Student: The target is the enamine deaminase RidA from Alphaproteobacteria: MPLSRGVAAGGFIFVSGQLGFGPDGELVEGGVSVQTQKTLLNIEAILQQAGATLDDVVKVTGWLASETDFPLFNEVYGAFFKFSPPARSMVVSKLLIPGALVELEAVAVCKT

The starting nanobody, numbered sequentially rather than by an antibody scheme, is: EVQLVESGGGLVQAGGSLRLSCVASGIDLERGYLAWYRQPPGNERDWVATIYRDITLRADSVKGRFTVSRDNAKNTLYLQMNSLEPEDTATYYCWDLDRDIWGQGTLVTVSS

Co-folded model of the target and the binder:
Amino acid sequence: MPLSRGVAAGGFIFVSGQLGFGPDGELVEGGVSVQTQKTLLNIEAILQQAGATLDDVVKVTGWLASETDFPLFNEVYGAFFKFSPPARSMVVSKLLIPGALVELEAVAVCKT
Amino acid sequence: EVQLVESGGGLVQAGGSLRLSCVASGIDLERGYLAWYRQPPGNERDWVATIYRDITLRADSVKGRFTVSRDNAKNTLYLQMNSLEPEDTATYYCWDLDRDIWGQGTLVTVSS
Repeated sequence: MPLSRGVAAGGFIFVSGQLGFGPDGELVEGGVSVQTQKTLLNIEAILQQAGATLDDVVKVTGWLASETDFPLFNEVYGAFFKFSPPARSMVVSKLLIPGALVELEAVAVCKT
Repeated sequence: EVQLVESGGGLVQAGGSLRLSCVASGIDLERGYLAWYRQPPGNERDWVATIYRDITLRADSVKGRFTVSRDNAKNTLYLQMNSLEPEDTATYYCWDLDRDIWGQGTLVTVSS
């Protein structure tokens, strides 16, 4: 795919849209709750390669496959962003990967 | 070498309690992304609960009845199951989501 998972520029790290893919390259079982968990962990893994963590995230943009999933998504999201949550935009949209229920992208501040 | 070994399954009457254990070796459970899943006979695996750092999450079907916890000194993950119902009958697995490693499972049978 013609994209980078993360790009550092201008004091920020831009993380490409992540999905709930496990290490086998398949979407994790467990619906939007587990897909959100894994999506956030995948973002964290990319940030860690650049020396950052989820605590450094200042903006999240997200897409849900269904509006009825928002409460479950939001419960999981809130557990990962308990304190000083980032700015956030969320919309409903069809996702490109079959079976995907959530996609998130993030912008974080570089620590170096 | 990473291994996960579940124990504590058995036969229990409806309304009863049972505590499952998952002993980990070869990984640091304190930083691990660990989950309990269950597979009812003849059905797909369902997510039950997740623990990651200080975050715990549970499926709606078990909220108020099941609690996930961890003992870092024993490198052991626990699932406390209260108010058991026949629908909770399943083989229970622990799973390291980051490494895609499953235990062998422990069978829980809840009789009416």

Tutor: Every structure here, and every verdict on whether a swap helps, harms or maintains binding, is computed rather than measured.

Student: What does Arg53Asn do in the binder's CDR2?

Tutor: The modelled interface deteriorates. Arg53 forms a salt bridge with Glu44 on a target helix, whereas the shorter, neutral asparagine finds no lasting partner. The starting design remains the parent, on which new swaps are made.

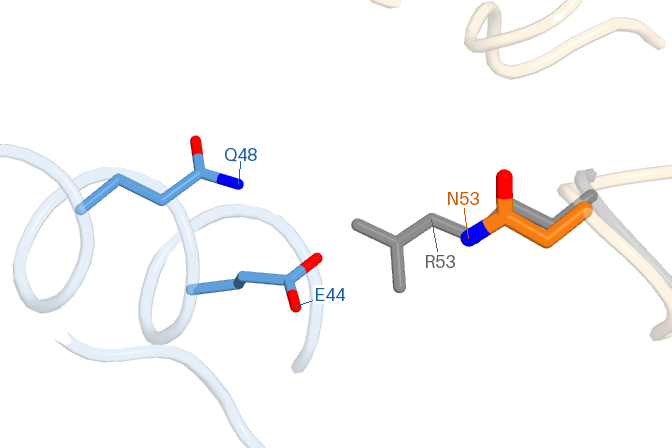
Arg53Asn is shown near target Glu44 and Gln48, with the old side chain gray, the new one orange and target residues blue. Dashes in these pictures mark polar contacts in a single prediction; the discussion ignores those that don't recur across predictions.

Student: And Tyr52Leu, next door?

Tutor: This also worsens the modelled interface. Tyr52 lies against target Leu41 and Phe80 and hydrogen-bonds to Glu44; leucine retains only Phe80. Binder Tyr33 also loses target Gln37, and binder Ile55 loses target Phe80, suggesting that Tyr52 helps seat its neighbours.

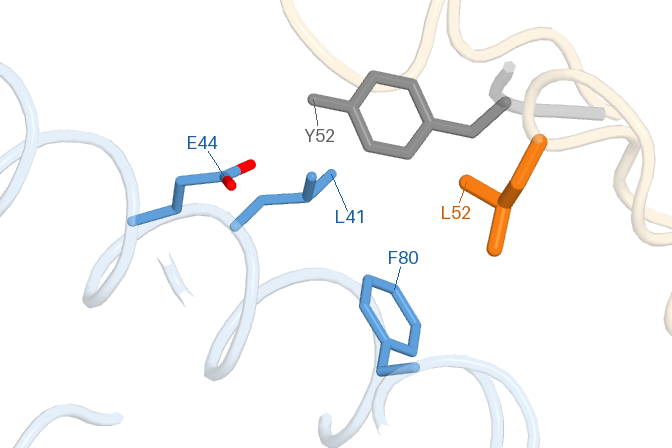
Tyr52Leu is shown with target Leu41, Glu44 and Phe80.

Student: What about Tyr52Phe/Arg53Gln?

Tutor: The modelled interface deteriorates sharply, and the binder can no longer be placed reliably. Both groups that engaged target Glu44, the hydroxyl and the positive charge, are gone, which is a plausible cause.

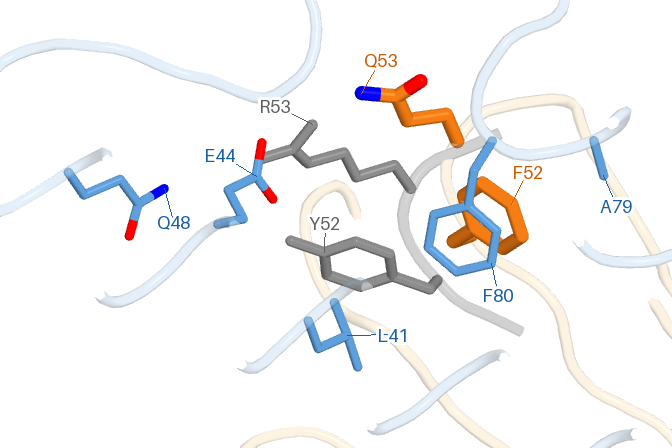
Tyr52Phe/Arg53Gln is shown with target Leu41, Glu44 and Phe80.

Student: How does Tyr52Ser fare?

Tutor: It brings a large deterioration, with no dependable binding arrangement predicted. Serine has a hydroxyl, but is probably too short to reach target Glu44 or cover Leu41 and Phe80.

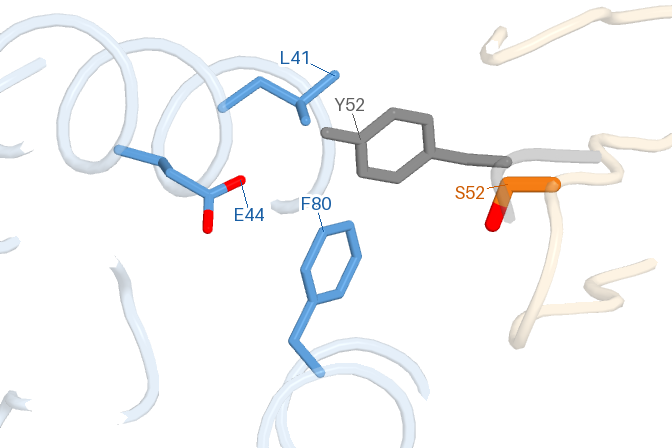
Tyr52Ser appears beside target Leu41, Glu44 and Phe80.

Student: What happens with Tyr33Phe/Arg53Gln?

Tutor: The modelled interface gets much worse. In CDR1, Phe33 keeps tyrosine's packing against target Gln37 and Leu41 and adds Phe80, but cannot hydrogen-bond to Gln37. Binder Gln53 gives up the bridge to target Glu44. Either polar loss could contribute.

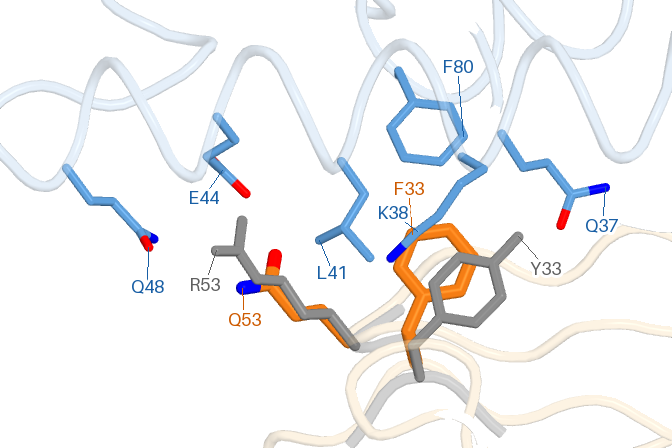
Tyr33Phe/Arg53Gln is shown with target Gln37, Leu41, Glu44 and Phe80.

Student: And Tyr33Asn/Asp98Asn/Arg99Gln?

Tutor: The predicted interface deteriorates. Asn33 holds target Leu41 but loses Gln37. In CDR3, neutral Asn98 forfeits the salt bridge to target Lys38, while Gln99, like the arginine, only grazes target Pro23. Binder Leu97 trades packing against Lys38 for a backbone hydrogen bond to it, apparently too little compensation.

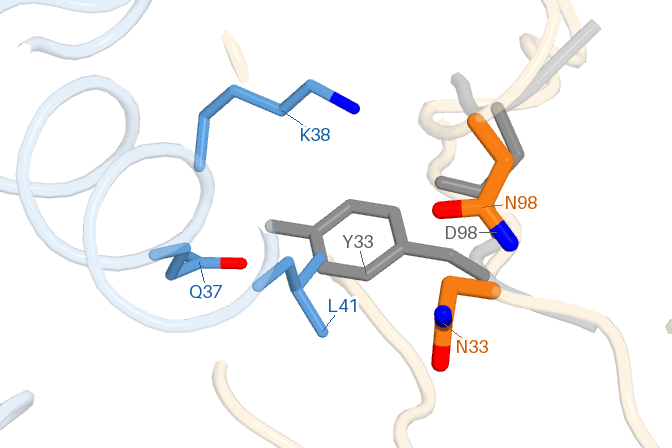
Tyr33Asn and Asp98Asn are shown with target Gln37, Lys38 and Leu41.

Student: What comes of Tyr52Phe/Leu97Tyr?

Tutor: A severe deterioration of the modelled interface, leaving no trustworthy placement. The hydroxyl that bonded to target Glu44 disappears, and a bulky ring replaces the leucine resting on target Lys38. Their effects cannot be separated.

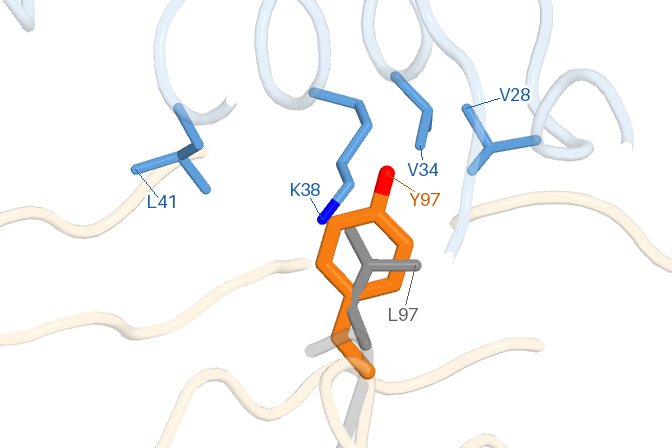
Leu97Tyr is shown with target Val28, Val34, Lys38 and Leu41.

Student: How about Gly32Ala/Arg53Lys/Asp98Glu?

Tutor: The modelled interface improves, and this design becomes the parent. Lys53 preserves the bridge to target Glu44. Binder position 32 has no persistent target contact before or after, and Glu98 here merely brushes target Pro23 instead of bridging to Lys38. These contacts don't explain the gain, and no single swap can take the credit.

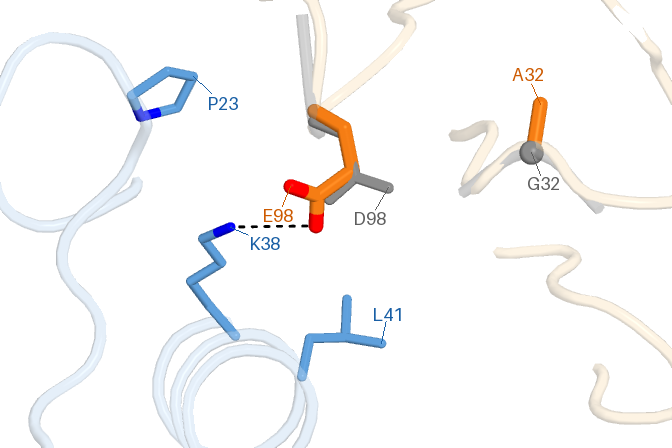
Asp98Glu and Gly32Ala are shown with target Pro23, Lys38 and Leu41.

Student: What does Ile55Phe do to this parent?

Tutor: Its modelled interface deteriorates greatly. In CDR2, Ile55 nestles against target Ala79 and Phe80; the ring keeps only Ala79. Binder Tyr33 gains target Phe80 and binder Leu97 shifts from target Lys38 to Leu41, but the bridge to target Glu44 breaks. The extra bulk may disturb how the binder sits.

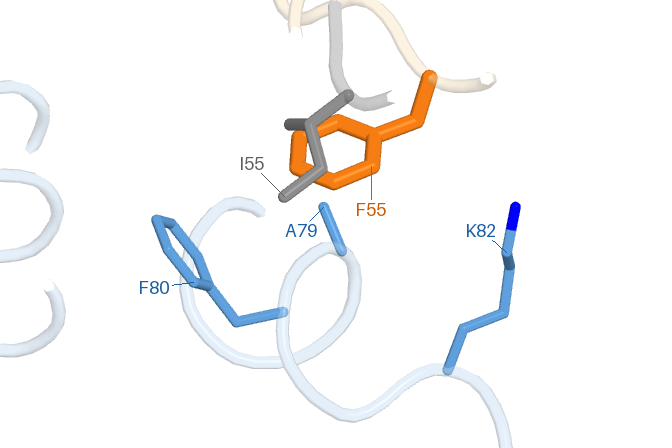
Ile55Phe is shown with target Ala79, Phe80 and Lys82.

Student: And Leu57Phe/Leu97Phe?

Tutor: The predicted interface worsens. Phe57 adds target Phe80 to leucine's contacts with Gln37, Val76 and Ala79, while Phe97 leaves target Lys38 for Val34. Meanwhile binder Tyr52, Lys53 and Ile55 lose target Leu41, Glu44 and Phe80 respectively, which suggests crowding.

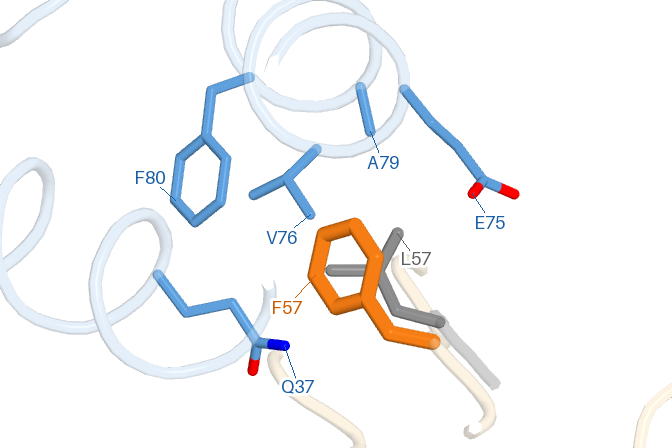
Leu57Phe is shown with target Gln37, Val76, Ala79 and Phe80.

Student: What follows from Tyr33Val/Thr56Ile?

Tutor: An improvement in the modelled interface, so both swaps carry forward. Val33 keeps target Leu41 but gives up Gln37, so that hydrogen bond is dispensable here. Binder Tyr52 gains packing against target Glu44. Neither residue at binder position 56 contacts the target consistently, though an indirect contribution is possible.

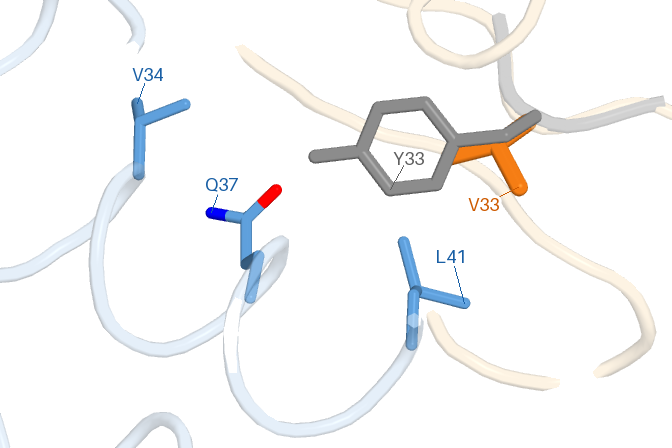
Tyr33Val is shown with target Val34, Gln37 and Leu41.

Student: What about Leu97Met?

Tutor: With this swap alone the modelled interface improves, giving a new parent. Both side chains rest against target Lys38. Flexible, unbranched methionine may fit better along the lysine's hydrocarbon stem, although the unchanged contacts don't establish that.

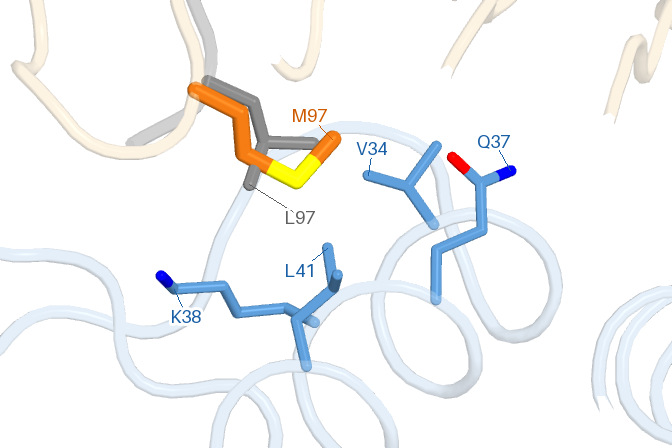
Leu97Met is shown with target Val34, Gln37, Lys38 and Leu41.

Student: How does Tyr52Phe/Asp54Asn/Leu57Phe fare?

Tutor: The modelled interface deteriorates markedly. Phe52 still covers target Leu41 and Phe80 but loses Glu44, as does binder Lys53. Phe57 again reaches target Phe80 while binder Ile55 loses it, and Asn54 drops a faint contact with target Lys82. Every design containing Phe52 has fared much worse, which implicates the hydroxyl without isolating it.

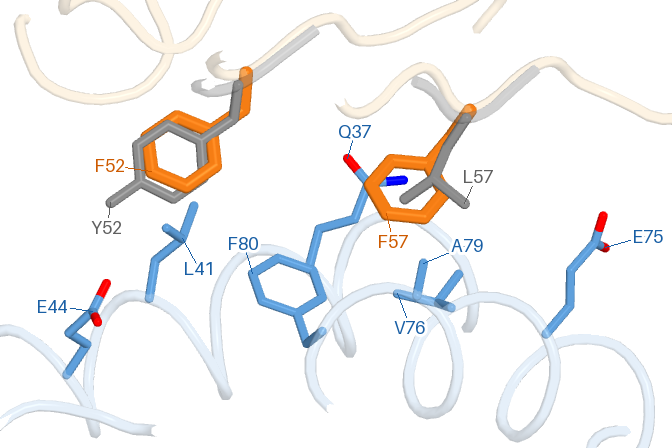
Leu57Phe and Tyr52Phe are shown with target Gln37, Leu41, Glu44, Val76 and Phe80.

Student: And Ile55Phe/Asp100Ser?

Tutor: Relative to the parent, the modelled interface deteriorates. Phe55 keeps target Ala79 and Phe80 this time and adds Lys82. Ser100 stays against target Pro23 and removes a negative charge near Asp24. Both look harmless, so the contacts leave the result unexplained, though Ile55Phe also hurt on its own.

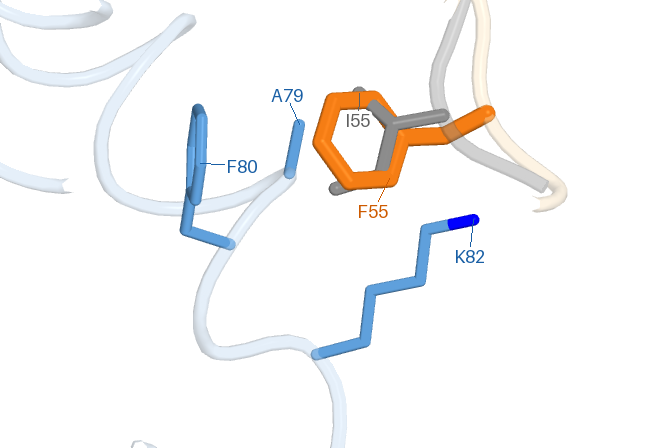
Ile55Phe appears beside target Ala79, Phe80 and Lys82.

Student: What does Arg99Asn do?

Tutor: The modelled interface is essentially unchanged, and the parent keeps Arg99. The arginine only skims target Pro23 and asparagine makes no stable contact, so there seems little to lose or gain.

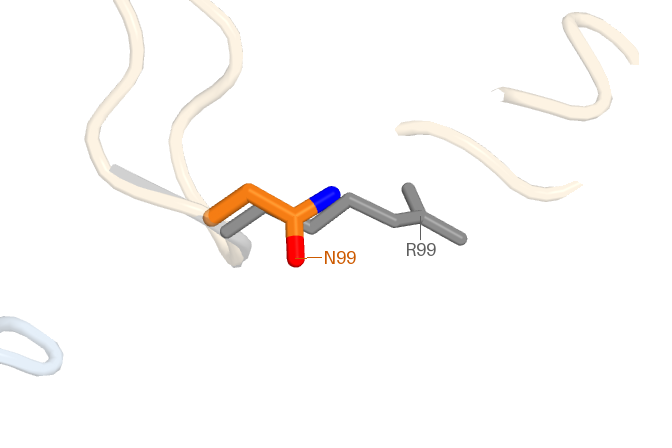
Arg99Asn is shown with no target residue near enough to draw.

Student: What about Val33Tyr/Trp95Val/Met97His?

Tutor: The predicted interface deteriorates. Tyr33 recovers its hydrogen bond to target Gln37, but small Val95 loses tryptophan's contact with target Val28, and His97 leaves target Lys38 for Val28 and Val34. The lost CDR3 packing may be responsible, though reversing the swap at 33 could also contribute.

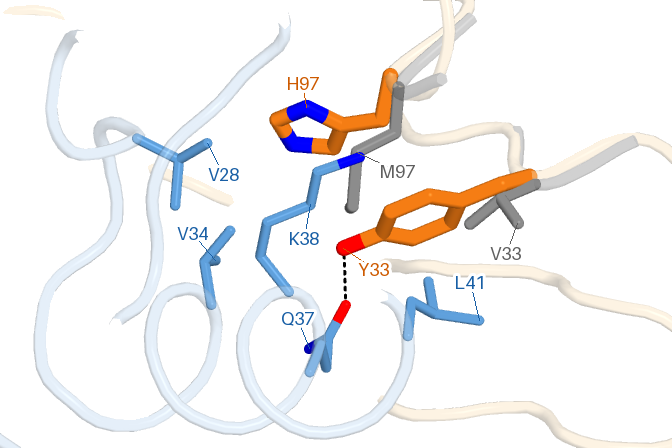
Met97His and Val33Tyr are shown with target Val28, Val34, Gln37, Lys38 and Leu41.

Student: Which design is best overall?

Tutor: The one carrying Gly32Ala/Tyr33Val/Arg53Lys/Thr56Ile/Leu97Met/Asp98Glu: EVQLVESGGGLVQAGGSLRLSCVASGIDLERAVLAWYRQPPGNERDWVATIYKDIILRADSVKGRFTVSRDNAKNTLYLQMNSLEPEDTATYYCWDMERDIWGQGTLVTVSS

Its interface is confidently predicted and greatly improved over the start. In this model, binder Glu98 does form a salt bridge with target Lys38.

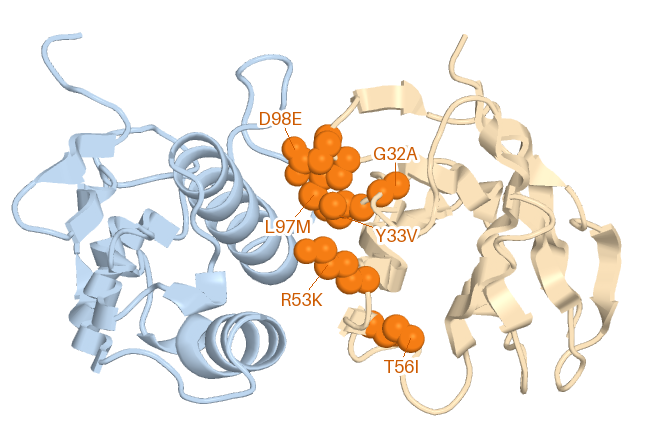
The final complex has the target in pale blue, the binder in pale orange and the side chains that differ from the start as orange spheres.

Student: So what does this target want from a binder?

Tutor: The predictions favor a CDR2 that engages target Glu44 through tyrosine at 52 and a positive side chain at 53. The tyrosine also covers target Leu41 and Phe80. Around it they favor aliphatic binder residues: Val33 on target Leu41, Ile55 on Ala79 and Phe80, and Leu57 on Gln37, Val76 and Ala79. In CDR3, they favor Met97 and an acidic residue at 98 beside target Lys38, with Trp95 on target Val28, although 95 and 98 change only in combinations.

Other contacts persist without being tested: binder Tyr37 and Arg45 with target Glu29, binder Trp47 with target Ser33 and Val34, binder Thr50 with target Gln37, and binder Lys63 with target Glu75.

The predictions disfavor replacing Tyr52, neutralizing position 53, and designs with aromatic rings at 55, 57 or 97, even when a ring adds contacts of its own.